Designing a nanobody against a cold-shock domain protein

How does a binder grip a surface on which exposed aromatic rings lie among long, flexible, charged side chains? Covering the rings removes them from water, but burying a charge without a partner is costly. That was the problem posed by this site on a cold-shock domain (CSD) protein from Rhodospirillales.

The target sequence: MSDYQGDGGDVREVRGKIKWFRADKGYGFVTPADGSSDVFLHISALKDAGLQDAPEGSSIHCEVGQGRKGIQVLRIISLDTSTATARPPRRPSMPPRMSDH

The starting nanobody: QVQLVETGGGLVQAGGSLRLSCAASGNVFGLAEMGWFRQAPGKQRELVAAITLAGTTNYADSVKGRFTISRDNTKGSVYLQMNSLKPEDTAVYYCAAEEISSDEDGETYWGRGTQVTVSS

Here is the predicted structure of the unmutated complex.
Amino acid sequence: MSDYQGDGGDVREVRGKIKWFRADKGYGFVTPADGSSDVFLHISALKDAGLQDAPEGSSIHCEVGQGRKGIQVLRIISLDTSTATARPPRRPSMPPRMSDH
Amino acid sequence: QVQLVETGGGLVQAGGSLRLSCAASGNVFGLAEMGWFRQAPGKQRELVAAITLAGTTNYADSVKGRFTISRDNTKGSVYLQMNSLKPEDTAVYYCAAEEISSDEDGETYWGRGTQVTVSS
């Protein structure tokens, strides 16, 4: 388990869409349907649910709560990829420079 | 805000080894990809090695098989084990870390660098 989670935090169920996810980077984000702030999604949550990827635009139902990196997905209840959108080729996992700033 | 400080540089004979360490301070849990770059005098800064949150590594061709990157996410530290060093490895080595961002476009933090000098 790569993310640390403290005992006894508020957990809520969230329905939303995968904003983006990069398996090569190990994380992505969920956009909640209710318009609340984007939620961090670590690859470990996908693996715990038996998933390897979360294509952009997929519908997600998950539990969300406080984790080490802020509010994040704690557990995926379901992922429906039938709503996924076509994407351009992903950016390289490691650019030649970390940033041009 | 994150600050990065490199240690472990120095002078070593060709064929030798060095281990570089990079300590992050501040919001260390907000870091995604971390890596090492190097710059020799009169040359452009180039990638040496990088490691993602998933643990996926990427190395420059010139260092494959000789250098190994690793990280400790609980400390926000990244390391570079450099074996079979060659004079062409002589450079200032910089630690870099990408901030986690929901827009795939996080800030990159840079250390001040540590000198590695490999004598023939």

All structures and outcomes were predicted computationally, not measured by experiment. Residues are numbered sequentially along each chain, without an antibody scheme. Each trial was compared with the parent, the best design up to that point.

Trial 1. Mutating I to L at position 100 and E to N at position 104, both in CDR3, was expected to reduce affinity. In the parent, I100 lay against target Y27, F29, F40 and K69, while E104 touched target W20 and paired with R22. The mutant could not be placed with confidence, so its contacts offered no explanation.

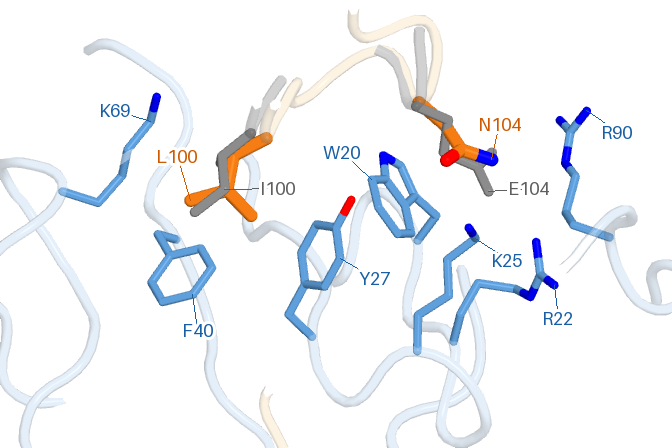
I to L at position 100 and E to N at position 104 near target W20, R22, Y27 and F40, with old side chains gray, new ones orange and target residues blue. Throughout, dashed lines are the polar contacts of just the one model drawn; the text counts only contacts that most of the models share.

Trial 2. A to G at position 54, in CDR2, left predicted affinity about the same. The alanine only grazed target residues 23 to 26, and glycine made similarly faint contact. The methyl group apparently mattered little, and the parent was retained.

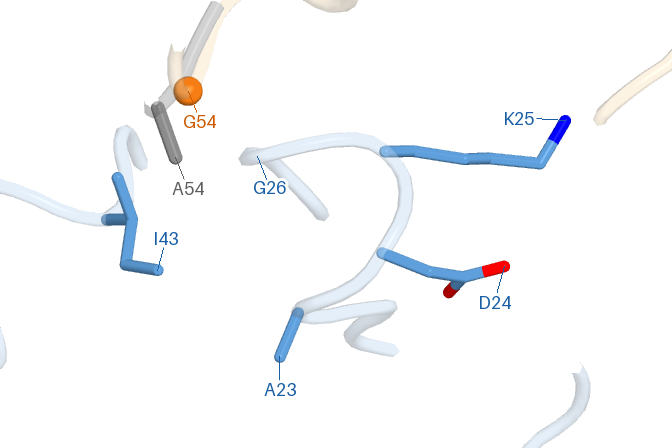
A to G at position 54, near target A23, D24, K25 and G26.

Trial 3. F to D at position 29 with L to I at position 31, in CDR1, was superior by the score. Position 29 gave up packing on target R68 but kept its backbone hydrogen bond to target K69, and I31 added another. Aspartate may have suited these basic neighbors, though neither mutation was tested alone. Both were carried forward.

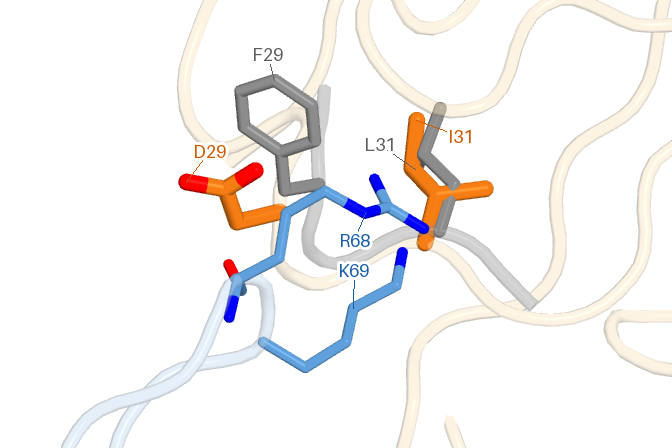
F to D at position 29 and L to I at position 31, near target R68 and K69.

Trial 4. T to N at position 52, in CDR2, was expected to enhance affinity. The parent's threonine simply rested against target D24 and K25, whereas asparagine hydrogen-bonded to the D24 backbone, probably through its amide. Binder L53 and S101 also gained backbone bonds to target H42 and Y27, although some contacts elsewhere lapsed. This became the parent.

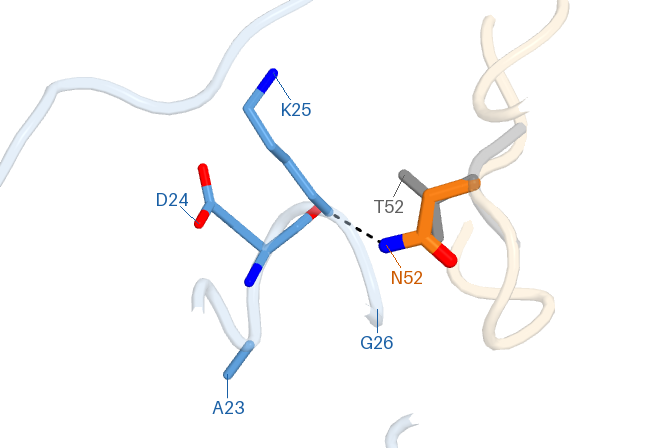
T to N at position 52, near target A23, D24 and K25.

Trial 5. With A to S at position 50 and L to Y at position 53, the nanobody was expected to be a much weaker binder. Position 50 had no stable contact either way. Tyrosine still lay on target Y27 and F40 but lost leucine's backbone bond to target H42, and the bond from binder S101 disappeared too. The larger ring may have displaced the loops.

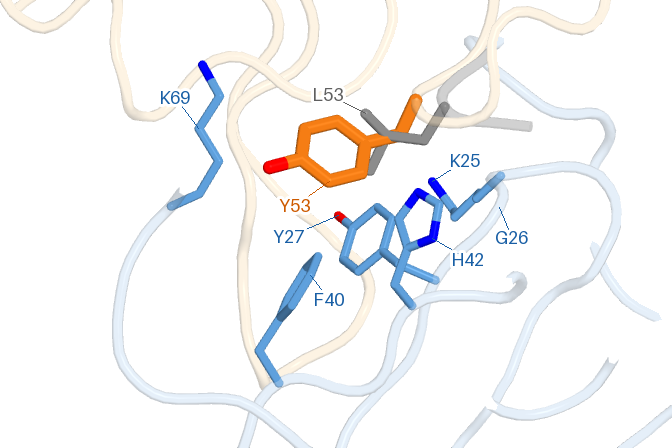
L to Y at position 53, near target Y27, F40 and H42.

Trial 6. I to L at position 31 and E to P at position 104 proved inferior by the score. L31 lost the backbone bond to target K69. Proline still touched target W20 but could not replace glutamate's salt bridges to target R22 and R90, and neighboring bridges also broke. Either mutation could have been responsible.

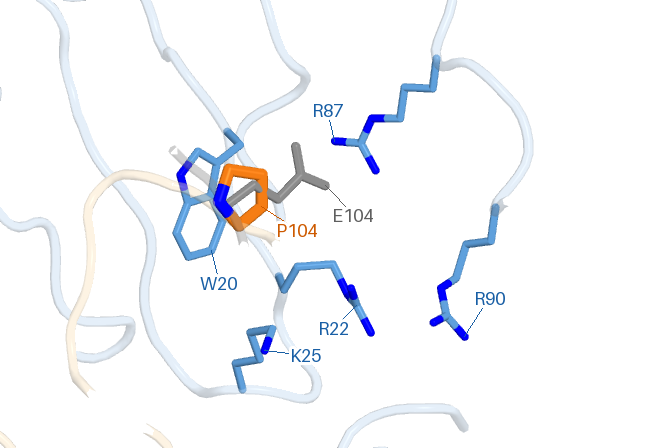
E to P at position 104, near target W20, R22 and R90.

Trial 7. S to G at position 101 was expected to reduce affinity sharply. Serine's backbone had hydrogen-bonded to target Y27, but glycine only skimmed the aromatic patch. Since glycine has the same backbone groups, the serine side chain may have helped hold CDR3 in shape.

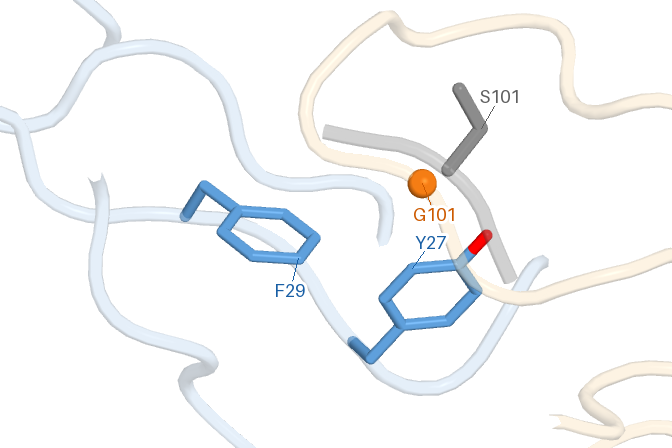
S to G at position 101, near target Y27 and F29.

Trial 8. N to D at position 52 and S to D at position 101 gave what was expected to be a weaker binder. The hydrogen bonds to target D24 and Y27 both vanished. A carboxylate cannot donate a hydrogen bond as an amide does, and the acidic D24 may have repelled it, though the two effects were not separated.

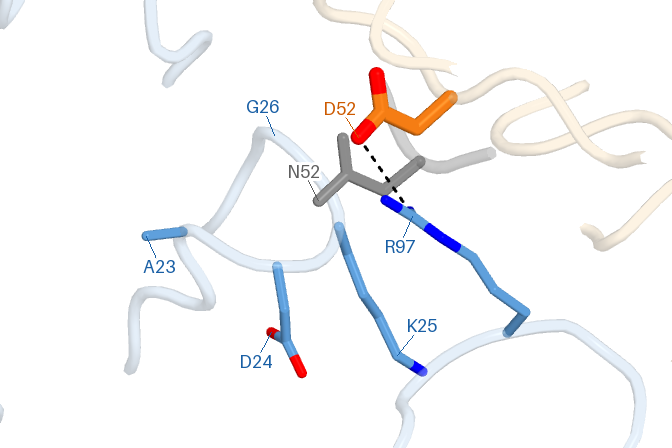
N to D at position 52, near target A23, D24 and K25.

Trial 9. G to L at position 35, in CDR1, was inferior by the score. Neither residue held a lasting contact with the target. The salt bridge between binder D105 and target K25 was lost, but the contacts did not show why.

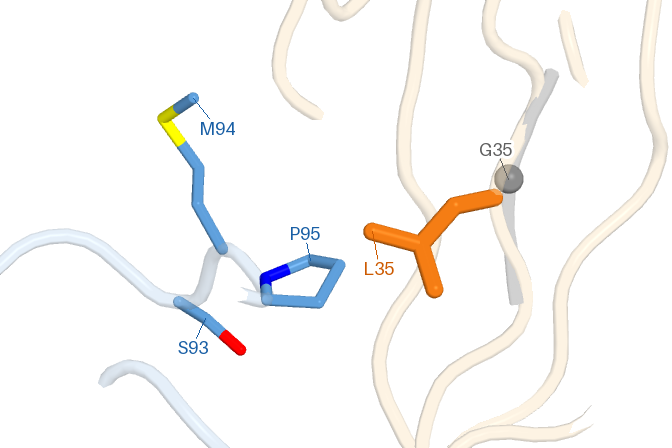
G to L at position 35, near target S93, M94 and P95.

Trial 10. I to A at position 100 brought a large drop in predicted affinity. Isoleucine had spanned target Y27, F29, F40 and K69, while alanine reached only Y27 and F40. The pose shifted, and binder E98 lost its salt bridge to target K25. The larger hydrophobic side chain seemed to anchor the interface.

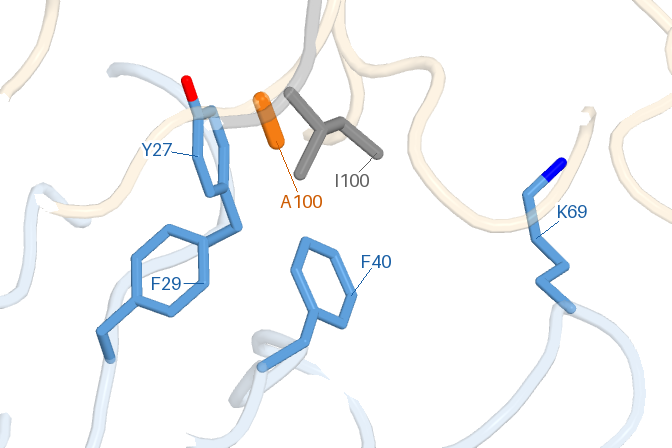
I to A at position 100, near target Y27, F29, F40 and K69.

Trial 11. E to Y at position 33, in CDR1, was expected to reduce affinity. Glutamate had just brushed target M94, and tyrosine found no steady partner. So small a contact change explained little, though removing an acid near a basic target may have mattered.

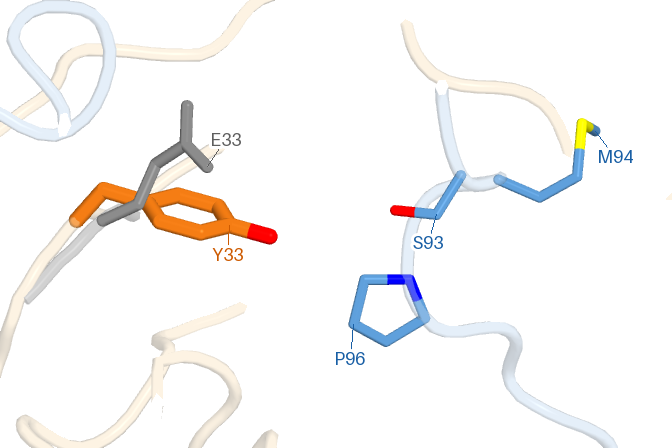
E to Y at position 33, near target S93, M94 and P96.

Trial 12. G to F at position 35 with A to V at position 50 was about level with the parent by the score. F35 gained packing on target P96, while V50 stayed out of contact. Binder E33 paired with target K25, but L53 lost its bond to target H42. Gains and losses may have cancelled, and neither mutation was kept.

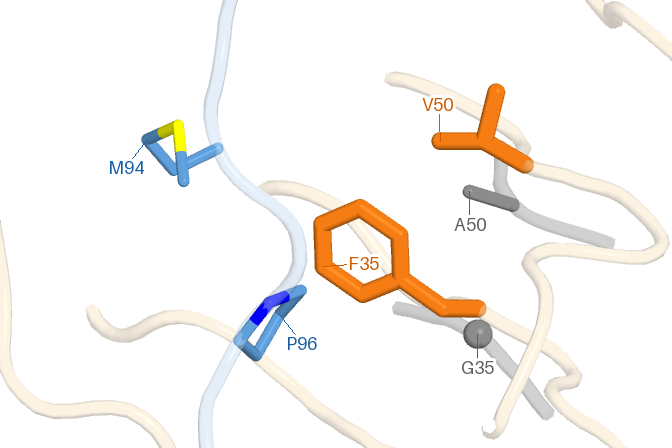
G to F at position 35 and A to V at position 50, with target M94 and P96.

Trial 13. The design with M to I at position 34 and S to F at position 102 was expected to be a weaker binder. I34 hardly reached target M94. F102 preserved serine's backbone bonds to target K19 and W20 and added packing on target D38, but binder D105 lost its bridge to target K25. The ring may have disturbed the loop.

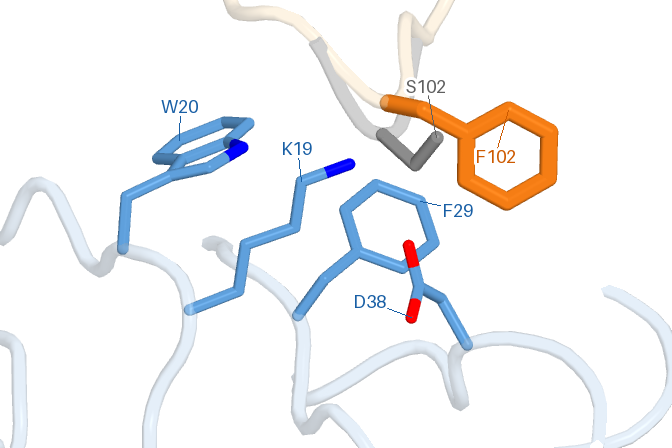
S to F at position 102, near target K19, W20, F29 and D38.

Trial 14. E to S at position 104 and D to T at position 105 were together expected to reduce affinity. The two acids had formed salt bridges with target R22, R90 and K25. Their neutral replacements kept only a contact between S104 and target W20, which pointed to charge pairing as the loss.

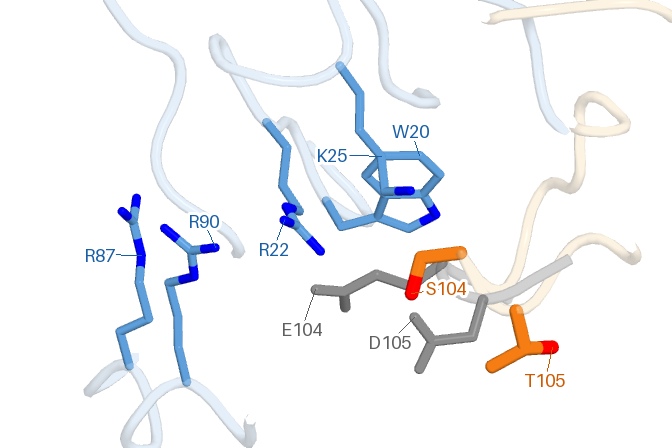
E to S at position 104 and D to T at position 105, near target W20, R22, K25 and R90.

Trial 15. A to G at position 54 with T to I at position 108, in CDR3, was expected to make a stronger binder. Threonine had scarcely met target P96, whereas isoleucine lay against target R97, plausibly along its hydrocarbon stretch. G54 remained peripheral, and binder N52 gained a bond to the target's A23 backbone. Glycine alone had been neutral in an earlier parent, which suggested, without proving, that I108 mattered more. Both were carried forward.

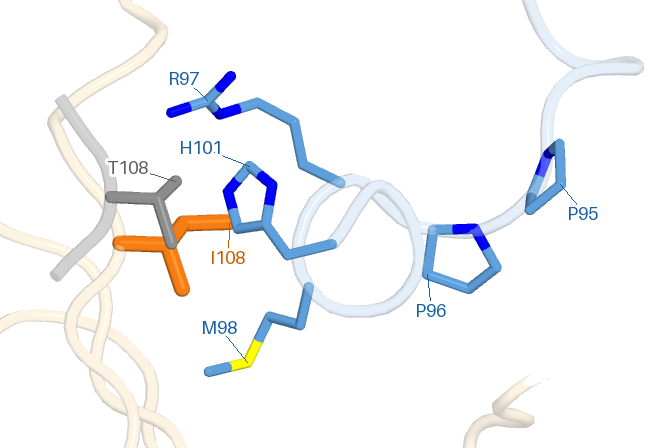
T to I at position 108, near target P96, R97 and M98.

Trial 16. L to F at position 53 and A to F at position 96 were far inferior by the score. F53 kept leucine's contacts and added packing on target H42 and K69, but binder I31 lost its backbone bond to K69. F96 lost alanine's faint contact with target M98. As with tyrosine, a ring at 53 may have crowded the site.

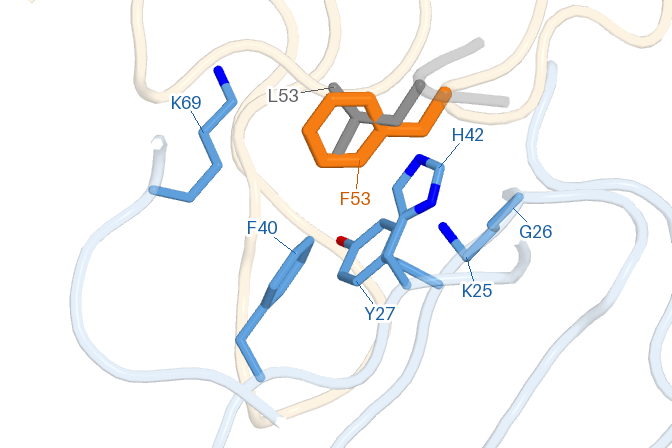
L to F at position 53, near target Y27, F40, H42 and K69.

Trial 17. D to F at position 29 and E to P at position 104 were expected to reduce affinity greatly. Phenylalanine regained its packing on target R68, while proline again forfeited the bridges to target R22 and R90. Binder D105 also parted from target K25. Removing two acids probably suited this basic surface poorly.

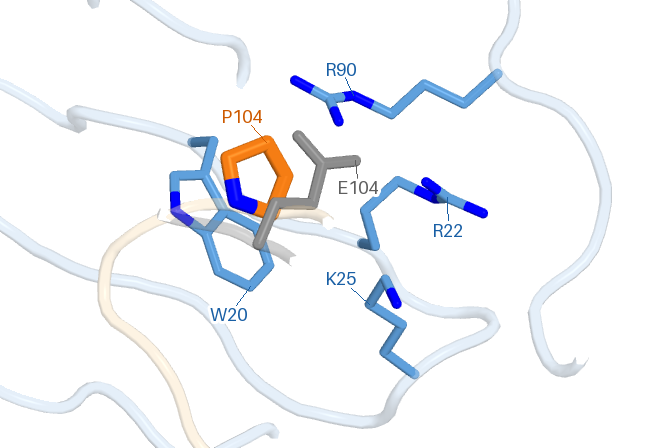
E to P at position 104, near target W20, R22, K25 and R90.

Trial 18. I to L at position 100 with D to S at position 105 lowered predicted affinity. Leucine touched the same target residues as isoleucine. Serine, however, lost aspartate's bridges to target K25, R90 and R97, and binder D103 lost its bridge to target K19. The missing charge was the likelier cause, though leucine was never tested alone.

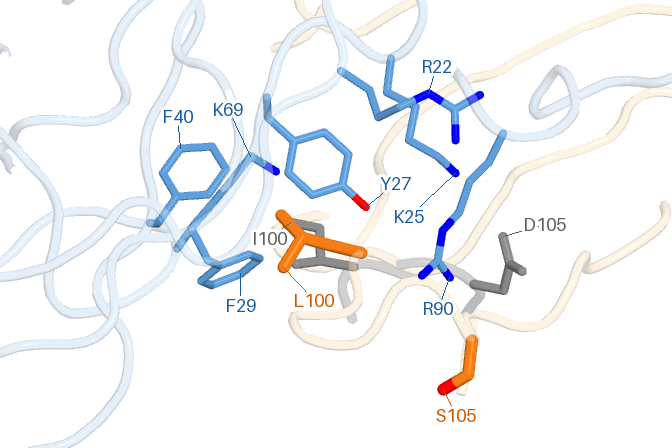
I to L at position 100 and D to S at position 105, near target K25, Y27, F40 and R90.

Trial 19. A to F at position 96 and D to Y at position 103 were inferior by the score. F96 again found no lasting partner. Tyrosine gave up aspartate's salt bridge to target K19 for glancing contact with K19 and W20, and binder E104 lost its bridge to target R90. The ring apparently could not replace the charge.

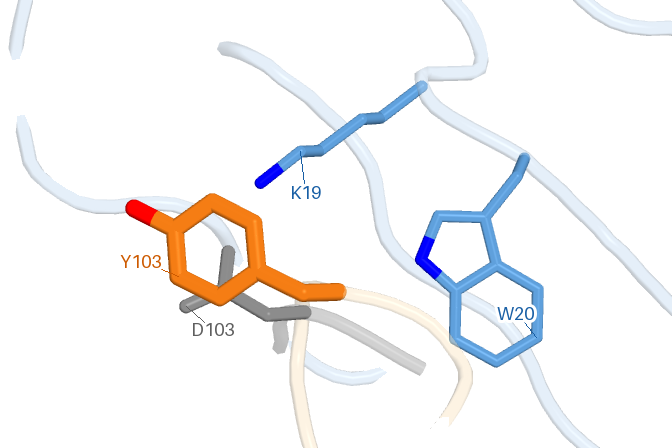
D to Y at position 103, near target K19 and W20.

The best design overall came from trial 15 and carried D29, I31, N52, G54 and I108. It had a confidently modelled interface and was expected to be a much stronger binder than the start.

Its sequence: QVQLVETGGGLVQAGGSLRLSCAASGNVDGIAEMGWFRQAPGKQRELVAAINLGGTTNYADSVKGRFTISRDNTKGSVYLQMNSLKPEDTAVYYCAAEEISSDEDGEIYWGRGTQVTVSS

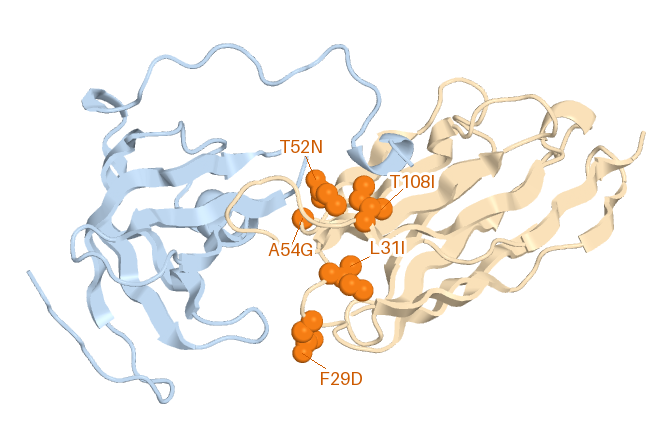
The final complex, with the target pale blue, the binder pale orange and side chains that differ from the start as orange spheres.

For this target, the predictions favored an aliphatic center with an acidic rim. Binder I100 and L53 covered the target's aromatic patch around Y27 and F40, with S101 and S102 making backbone bonds beside them. Binder E98, D103, E104 and D105 paired with the target's K19, R22, K25, R90 and R97. An amide at 52 suited the target backbone at A23 and D24. With less certainty, since they arrived in paired mutations, the predictions also favored D29 and I31 beside target K69 and a hydrophobic residue at 108 against target R97.

The clearest things to avoid were alanine at 100 and glycine at 101, along with leucine at 35 and tyrosine at 33. The predictions also went against every design that removed an acid from 103 to 105 or placed a ring at 53, 96 or 102, although each of those carried a second mutation.